The target was a winged helix-turn-helix transcriptional regulator from Methanolobus vulcani.

Target sequence: MKSTFMEKQFNTFLDALNNETRIKMLKIICENSMHISQIARELNVSVPVVSKHAAILEDANLISRKVFGKSHVLSVKDKNVLSNTVYYNDMVYNEREKYSNIRISEDYSKVYSTIQRLMSA

Starting nanobody, numbered sequentially along its chain: QVQLQESGGGLVQAGGSLRLSCAASGRTSSLLLMGWFRKAPGKEREFVAAIILFGSQPYYADSVKGRFAFSRDNAKNTVYLQMNSLKPEDTAVYYCVASSSFIDSPYDSGEYNYWGQGTQVTVSS

Structure prediction before any mutation:
């Protein structure tokens, strides 16, 4: 059985998004690049917590970081990352039996639900 | 559904560089992967490079690693192939490709469901 290289990358992507604080971070950074201290204030969490999540998002290649002295400015690499993620629902649902990893559909459902809740007006 | 339009091909001397562009239009939010294949006369279509659109890790054929660089501009739904240190054996028609489904192998041309019309790259010695 061929192991799809895309399954591994999609799992990594979903793992990075499988946290409500990280989705909230992406949502506000998608609108404007932000200093870590601004993100912490906006989300009412500590700077160390934001910094930990920023590292996870950066390692998953979802954000970039610019450092100006002690200031860290975060930008998204894809402004459409959250909206594009909800469009994968049909692919995940219709194709889930073809993949060797049932975890994809379970993790996607959690991420989808969180995005829908946080992005709904 | 999705249309792919290549540009940037041309004639260049060996050792030179070219940058190919591929603009996607239509239902582009469903795309999961974009890439490049090439076809030289007398040869089968050959995988060149691909990028997964929900990550940014590019994948390259061994014959182009270190010489070609793949990048994307998500605001324009456009990907680029920077081709450096070009050799006569790089001469081919280059096709932009895309998939809206997971594929098992990026190297298999039959797994890509969207194809551009191609752009000619000619490398003279």
């Amino acid at each position: 059985m061929k192991s799809t290289f895309m399954e591994k990358q999609f799992n990594t992507f979903l793992d990075a998004l499988n946290n409500e604080t990280r989705i909230k971070m992406l949502k506000i950074i998608c609108e404007n690049s932000m200093h870590i201290s601004q993100i912490a204030r906006e989300l009412n969490v500590s700077v160390p917590v934001v910094s930990k999540h920023a590292a996870i998002l950066e390692d998953a290649n979802l954000i970039s970081r610019k450092v100006f002295g002690k200031s860290h400015v975060l930008s998204v690499k894809d402004k459409n990352v959250l909206s594009n993620t909800v469009y994968y629902n049909d692919m995940v649902y219709n194709e889930r039996e073809k993949y060797s990893n049932i975890r994809i559909s379970e993790d996607y459902s959690k991420v989808y639900s969180t995005i829908q809740r946080l992005m709904s007006a | 559904q999705v249309q792919l339009q290549e540009s940037g091909g041309g004639l260049v001397q060996a050792g030179g560089s070219l940058r190919l562009s591929c603009a996607a239009s239509g239902r582009t939010s469903s795309l999961l992967l974009m890439g490049w294949f090439r076809k030289a006369p007398g040869k089968e279509r050959e995988f060149v490079a691909a990028i997964i659109l929900f990550g940014s890790q590019p994948y390259y054929a061994d014959s182009v690693k270190g010489r070609f660089a793949f990048s994307r501009d998500n605001a324009k739904n456009t990907v680029y192939l920077q081709m450096n240190s070009l050799k006569p054996e790089d001469t081919a028609v280059y096709y932009c490709v895309a998939s809206s489904s997971f594929i098992d192998s990026p190297y298999d041309s039959g797994e890509y469901n969207y194809w551009g019309q191609g752009t000619q790259v000619t490398v003279s010695s």

All structures and binding outcomes described here were computed rather than measured.

## Mutant 1: p.Phe54Thr/p.Ser100Arg

In the starting binder, Phe54 of CDR2 lay against the target's helical residues Met6, Gln9, Phe10, Phe13 and Tyr88, while Ser100 of CDR3 only grazed Met91. Against this initial lead, the double mutant lost heavily on predicted affinity. No reliable pose emerged. Small, polar threonine probably could not fill the largely hydrophobic site, although the bulky arginine may also have interfered.

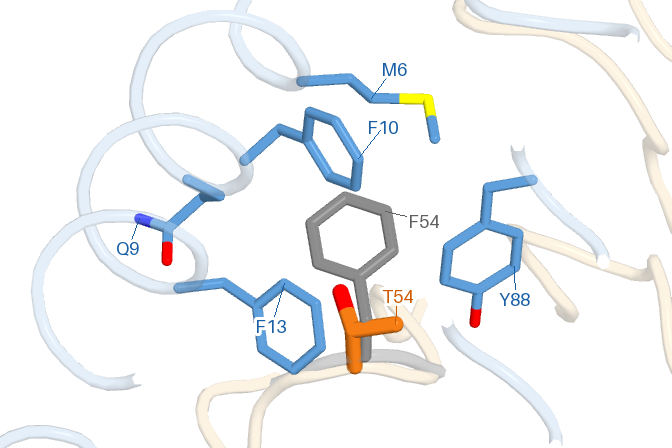
The p.Phe54Thr mutation laid onto the earlier design's pose beside target Met6, Gln9, Phe10, Phe13 and Tyr88, with the old side chain gray, the new one orange and target residues blue. Throughout, dashed lines are the polar contacts of just the one model drawn; the discussion ignores those that don't recur across predictions.

## Mutant 2: p.Tyr59Arg

Tyr59 of CDR2 rested on the target's Phe5 and hydrogen-bonded to its Gln9. Carrying p.Tyr59Arg, the binder was predicted to bind like the current lead, which was retained. Arginine kept the Phe5 contact but not the hydrogen bond, and binder Ser56 settled against Gln9. That bond appeared dispensable.

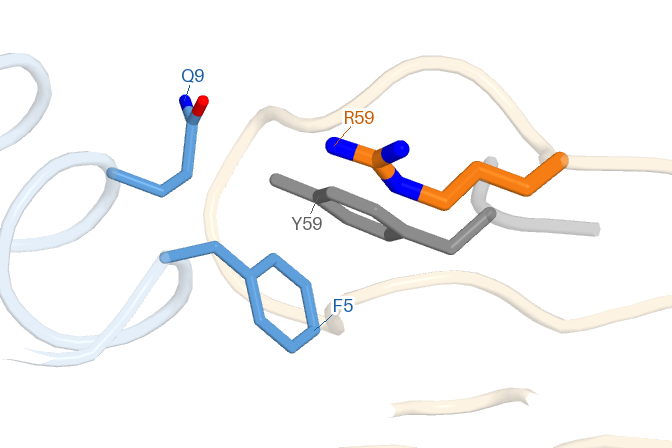
The p.Tyr59Arg mutation with target Phe5 and Gln9.

## Mutant 3: p.Leu32Trp

Leu32 of CDR1 nestled against the target's Met6, Tyr88 and Met91. Computed binding for p.Leu32Trp was essentially unaltered, and leucine stayed. Tryptophan kept those partners and reached Phe10, while the backbone of binder Ser56 hydrogen-bonded to target Asn61. However, binder Asn74 lost its packing with Asp78, and binder Phe102 with Met91, so gains and losses may have cancelled.

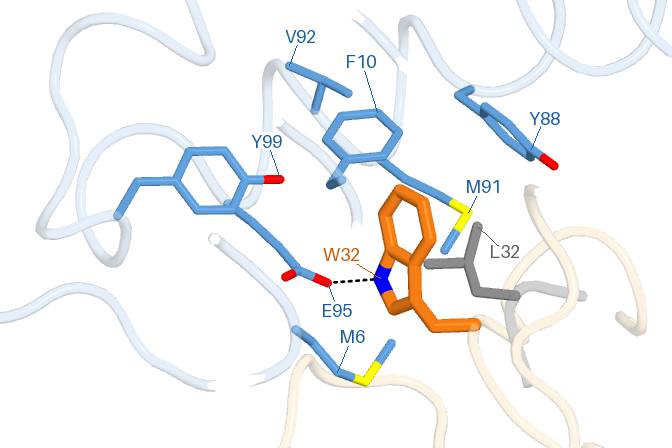
The p.Leu32Trp mutation among target residues including Met6, Phe10, Tyr88 and Met91.

## Mutant 4: p.Tyr59Ile

This mutation replaced the binder tyrosine that met the target's Phe5 and Gln9 with a branched aliphatic residue. Predicted binding after p.Tyr59Ile was about unchanged, as was the lead. Isoleucine merely brushed Phe5, and the backbone of binder Phe102 gained a hydrogen bond to target Tyr99. Together with the arginine result, this suggested a tolerant position.

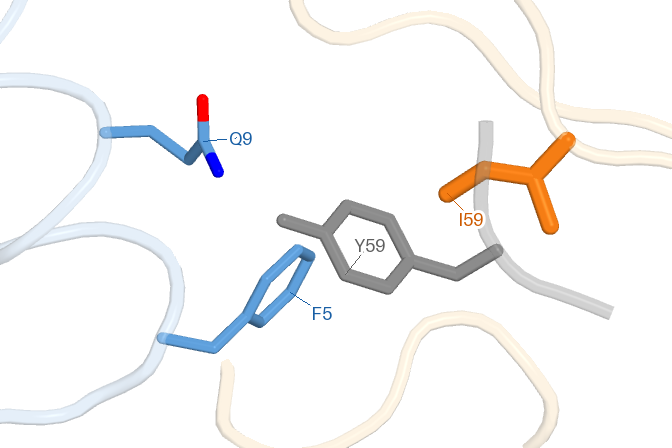
The p.Tyr59Ile mutation with target Phe5 and Gln9.

## Mutant 5: p.Ser56Gly/p.Phe102Tyr

Ser56 of CDR2 lightly touched the target's loop residues Asn61 and Lys77. Phe102 of CDR3 sat among its Met6, Glu7, Phe10, Met91 and Tyr99. The mutant was modelled as a far weaker binder than the current lead, and could not be placed with confidence. Burying a hydroxyl without a partner is costly, but glycine could also have loosened CDR2.

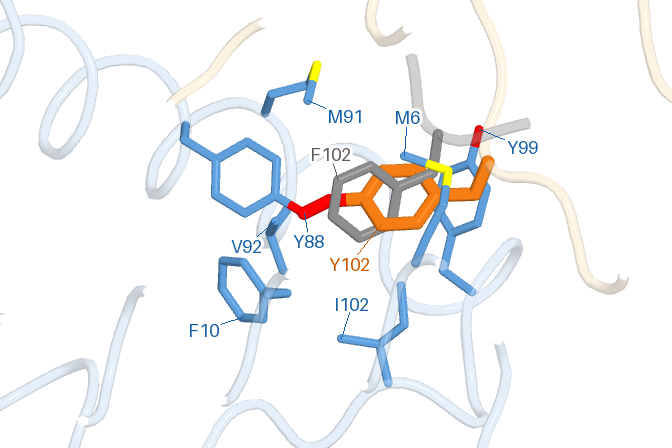
The p.Phe102Tyr mutation near target residues including Met6, Phe10, Met91 and Tyr99.

## Mutant 6: p.Tyr59Trp/p.Phe102Leu

Both the binder's Tyr59, beside target Phe5 and Gln9, and its Phe102, against target Met6, Phe10 and their neighbours, were replaced. Against the current lead, this mutant lost by a wide margin on predicted affinity. Its pose was uncertain. Since position 59 had tolerated other residues, losing the flat ring at 102 was the likelier cause, though tryptophan was never tested alone.

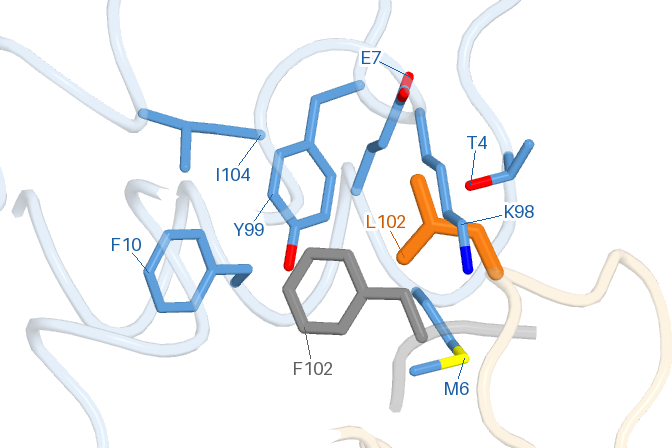
The p.Phe102Leu mutation near target residues including Met6, Glu7, Phe10 and Tyr99.

## Mutant 7: p.Leu31Met/p.Phe102Tyr

Leu31 of CDR1 made only glancing contact with the target's Tyr88, whereas binder Phe102 was packed between target Met6, Met91 and nearby residues. Carrying both mutations, the binder was expected to bind much worse than the current lead. Again no dependable pose was found. A similar result with a different companion mutation strengthened suspicion of the tyrosine, without isolating its effect.

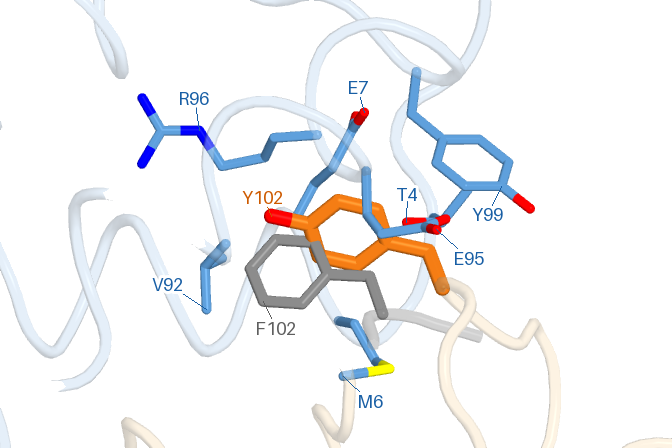
The p.Phe102Tyr mutation near target residues including Met6, Glu7, Glu95 and Tyr99.

## Mutant 8: p.Leu32His

Histidine replaced the binder leucine that lay against the target's Met6, Tyr88 and Met91. The computation for p.Leu32His gave weaker binding and no trustworthy pose, so leucine was kept. Because the larger tryptophan had been accommodated, histidine's polarity seemed a better explanation than its size.

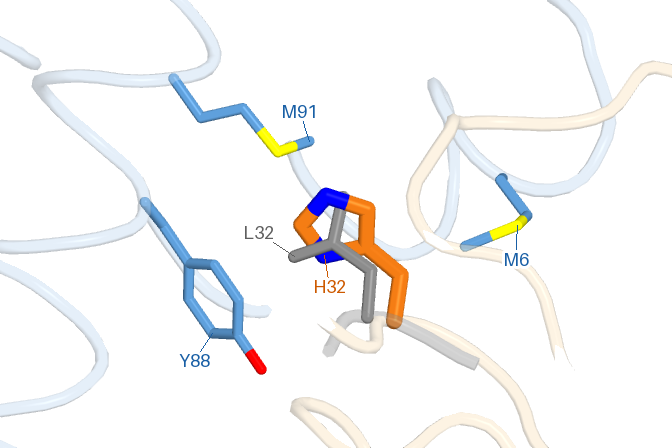
The p.Leu32His mutation with target Met6, Tyr88 and Met91.

## Mutant 9: p.Leu32Ile/p.Ser101Asp

Binder Leu32 bridged the target's Met6, Tyr88 and Met91, while Ser101 of CDR3 skimmed Met6 and Glu95. Predicted binding after the two mutations was reduced, and neither was adopted. Isoleucine retained only Met6, although aspartate formed a salt bridge with target Lys98. Binder Phe102 also reached target Ile102, and binder Asp104 hydrogen-bonded to the backbone of target Ser3. The lost hydrophobic packing may have outweighed these additions.

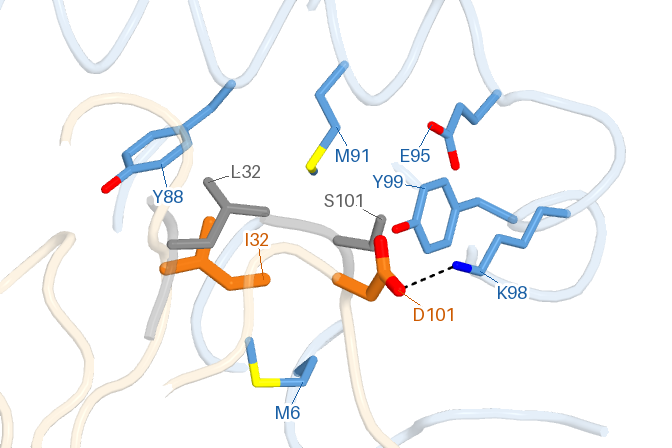
The p.Leu32Ile/p.Ser101Asp mutations near target residues including Met6, Tyr88, Met91 and Lys98.

## Mutant 10: p.Leu33Val/p.Pro58Ile

Leu33 of CDR1 leaned on the target's Met6, and Pro58 of CDR2 had no lasting target contact. In predicted binding, the mutant was little different from the current lead, which stayed in place. Valine still met Met6, suggesting that a shorter side chain sufficed, and isoleucine found no steady partner. Binder Phe102 gained contact with target Glu95, while binder Asn74 lost its packing with Asp78.

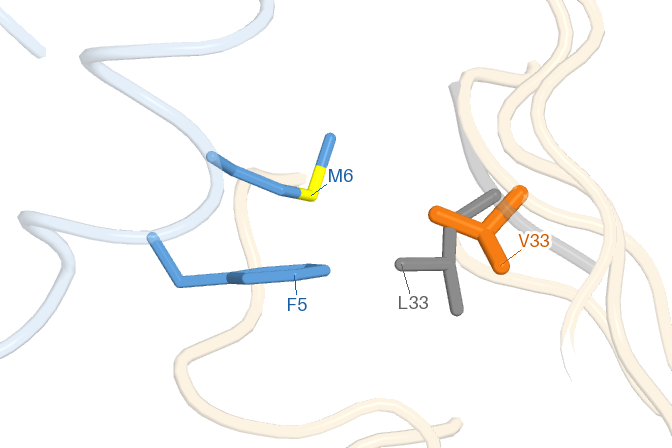
The p.Leu33Val mutation with target Phe5 and Met6.

## Mutant 11: p.Ser29Met/p.Ile103Tyr

Ser29 of CDR1 rested against the target's Tyr87, and Ile103 of CDR3 grazed its Thr4, Phe5 and Met6. Against the current lead, the mutant lost on predicted affinity. No convincing pose was obtained. Tyrosine may have crowded the start of the target chain, but its effect could not be separated from that of methionine.

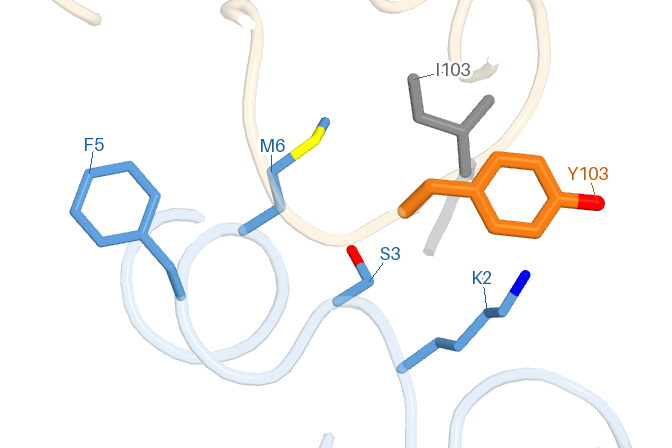
The p.Ile103Tyr mutation near target Lys2, Ser3, Phe5 and Met6.

## Mutant 12: p.Ser29Arg/p.Gly55Asn

Binder Ser29 touched the target's Tyr87, while Gly55 of CDR2 made no consistent contact. Carrying p.Ser29Arg/p.Gly55Asn, the binder was predicted to bind better than the current lead, and replaced it. Arginine kept the Tyr87 packing and hydrogen-bonded to target Asn84. Asparagine hydrogen-bonded to target Gln9 and, through a backbone interaction, to Asn61. Either mutation could have helped by engaging polar groups beside the hydrophobic patch.

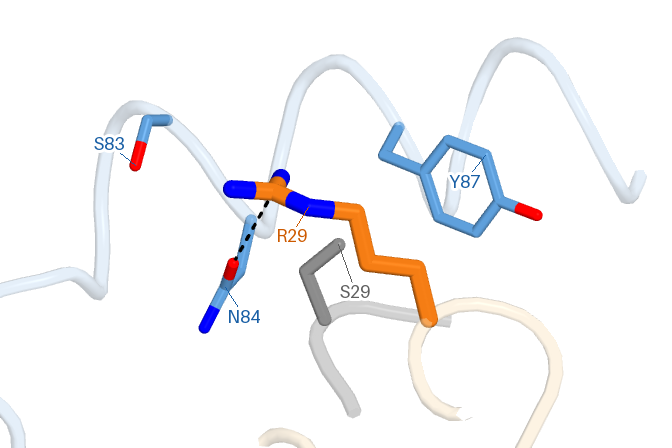
The p.Ser29Arg mutation with target Ser83, Asn84 and Tyr87.

## Mutant 13: p.Arg29Tyr

In the new lead, binder Arg29 lay along the target's Tyr87 and hydrogen-bonded to its Asn84. Computed binding for p.Arg29Tyr was much the same, so arginine remained. Tyrosine preserved the packing but not the hydrogen bond, and binder Ile52 regained contact with target Met6. Neither the charge nor the Asn84 bond appeared essential, which hinted that Asn55 had contributed to the preceding gain.

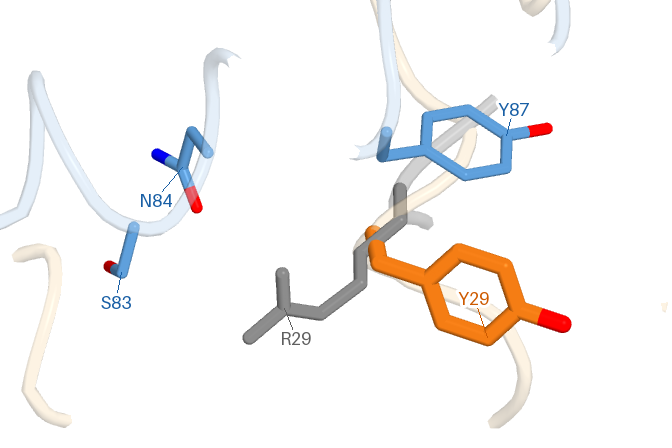
The p.Arg29Tyr mutation with target Ser83, Asn84 and Tyr87.

## Mutant 14: p.Leu31Asn/p.Leu33Val

In the current lead, binder Leu31 just reached the target's Tyr88, and Leu33 now only brushed its Met6. Predicted binding after p.Leu31Asn/p.Leu33Val improved, and both mutations were carried forward. Asparagine made no steady contact, but valine and binder Ile52 both packed against Met6, while binder Arg29 lost its bond to target Asn84. A closer fit around Met6 was a plausible reason, although neither mutation was tested alone and valine had brought no gain in mutant 10.

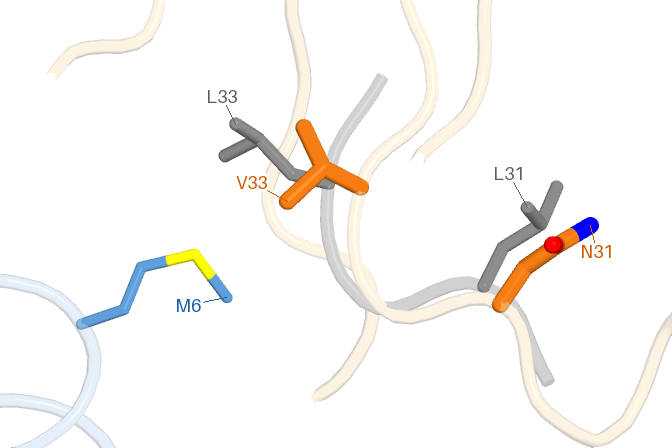
The p.Leu31Asn/p.Leu33Val mutations with target Met6.

## Mutant 15: p.Pro58Ile

Binder Pro58 still had no persistent partner on the target. The p.Pro58Ile mutant was modelled as a stronger binder than the current lead and succeeded it. Isoleucine made no steady contact either, so contacts did not explain the gain. Removing proline's backbone constraint may have let CDR2 settle differently. Any such benefit seemed to depend on context, since the same mutation had been part of the neutral mutant 10.

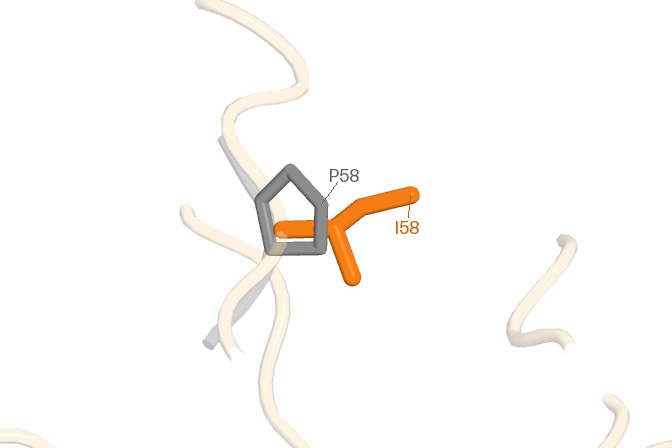
The p.Pro58Ile mutation, with no target residue close enough to be drawn.

## Mutant 16: p.Asn55Ile

Binder Asn55 hydrogen-bonded to the target's Gln9 and made a backbone hydrogen bond with its Asn61. Against the current lead, p.Asn55Ile lost heavily on predicted affinity and was discarded. Isoleucine packed against Gln9, Phe10 and Phe13, but both hydrogen bonds disappeared. Added hydrophobic contact apparently could not replace them. A β-branched residue may also have strained a backbone shape that glycine and asparagine adopt more readily.

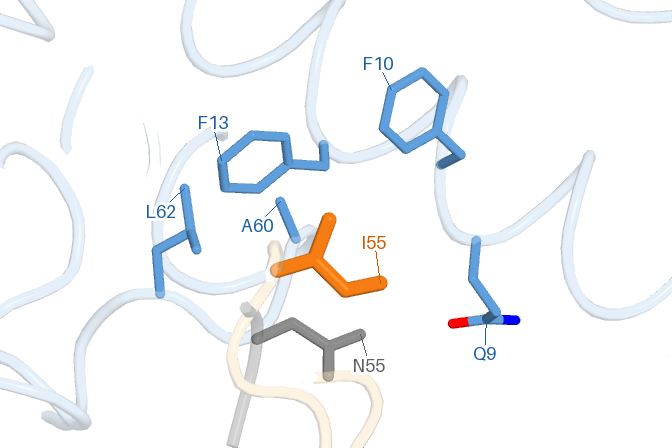
The p.Asn55Ile mutation near target Gln9, Phe10, Phe13, Ala60 and Leu62.

## The resulting design and what the target favored

The best design overall was mutant 15, which carried p.Ser29Arg/p.Leu31Asn/p.Leu33Val/p.Gly55Asn/p.Pro58Ile. It had a confidently modelled interface and was predicted to bind far better than the starting nanobody.

Final sequence: QVQLQESGGGLVQAGGSLRLSCAASGRTRSNLVMGWFRKAPGKEREFVAAIILFNSQIYYADSVKGRFAFSRDNAKNTVYLQMNSLKPEDTAVYYCVASSSFIDSPYDSGEYNYWGQGTQVTVSS

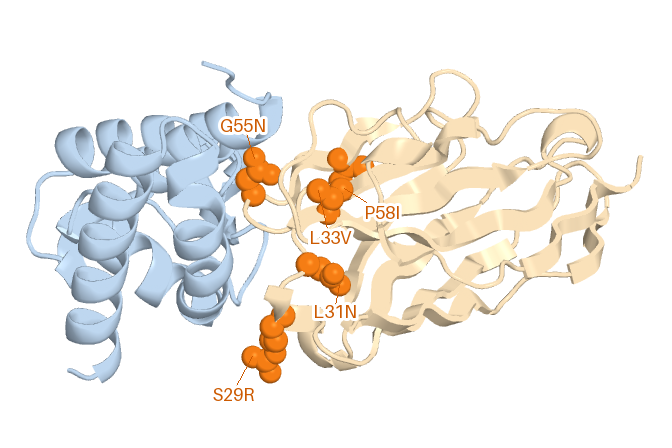
The whole final complex, with the target pale blue, the binder pale orange and side chains that differ from the start shown as orange spheres.

The predictions favored a hydrophobic core over the target's Met6, Phe10, Phe13, Tyr88 and Met91. Binder Phe54 and Phe102 supplied its aromatic rings, and every mutant that altered either fared far worse, although each carried a second mutation. Binder position 32 suited leucine or tryptophan, both of which reached target Tyr88 and Met91. The binder's aliphatic Val33, Ile52 and Ile103 gathered around Met6, while its Pro106 met Phe5.

Around this core, the predictions favored specific polar pairings, most clearly binder Asn55 with target Gln9 and Asn61. Binder Gln57 also hydrogen-bonded to Asn61, and framework Arg72 and Asn74 held target Asp78 through a salt bridge and a hydrogen bond, though these residues were never varied. Binder position 29 accepted arginine or tyrosine against target Tyr87, and position 59 accepted tyrosine, arginine or isoleucine near Phe5. Away from steady contact, isoleucine was preferred to proline at binder position 58 once the other mutations were present.

The clearest things to avoid, on these predictions, were polar histidine at binder position 32 and hydrophobic isoleucine at 55, followed by any replacement of Phe54 or Phe102. Extra contacts were not enough in themselves: the favored binder kept its hydrophobic core intact and matched the polar groups beside it.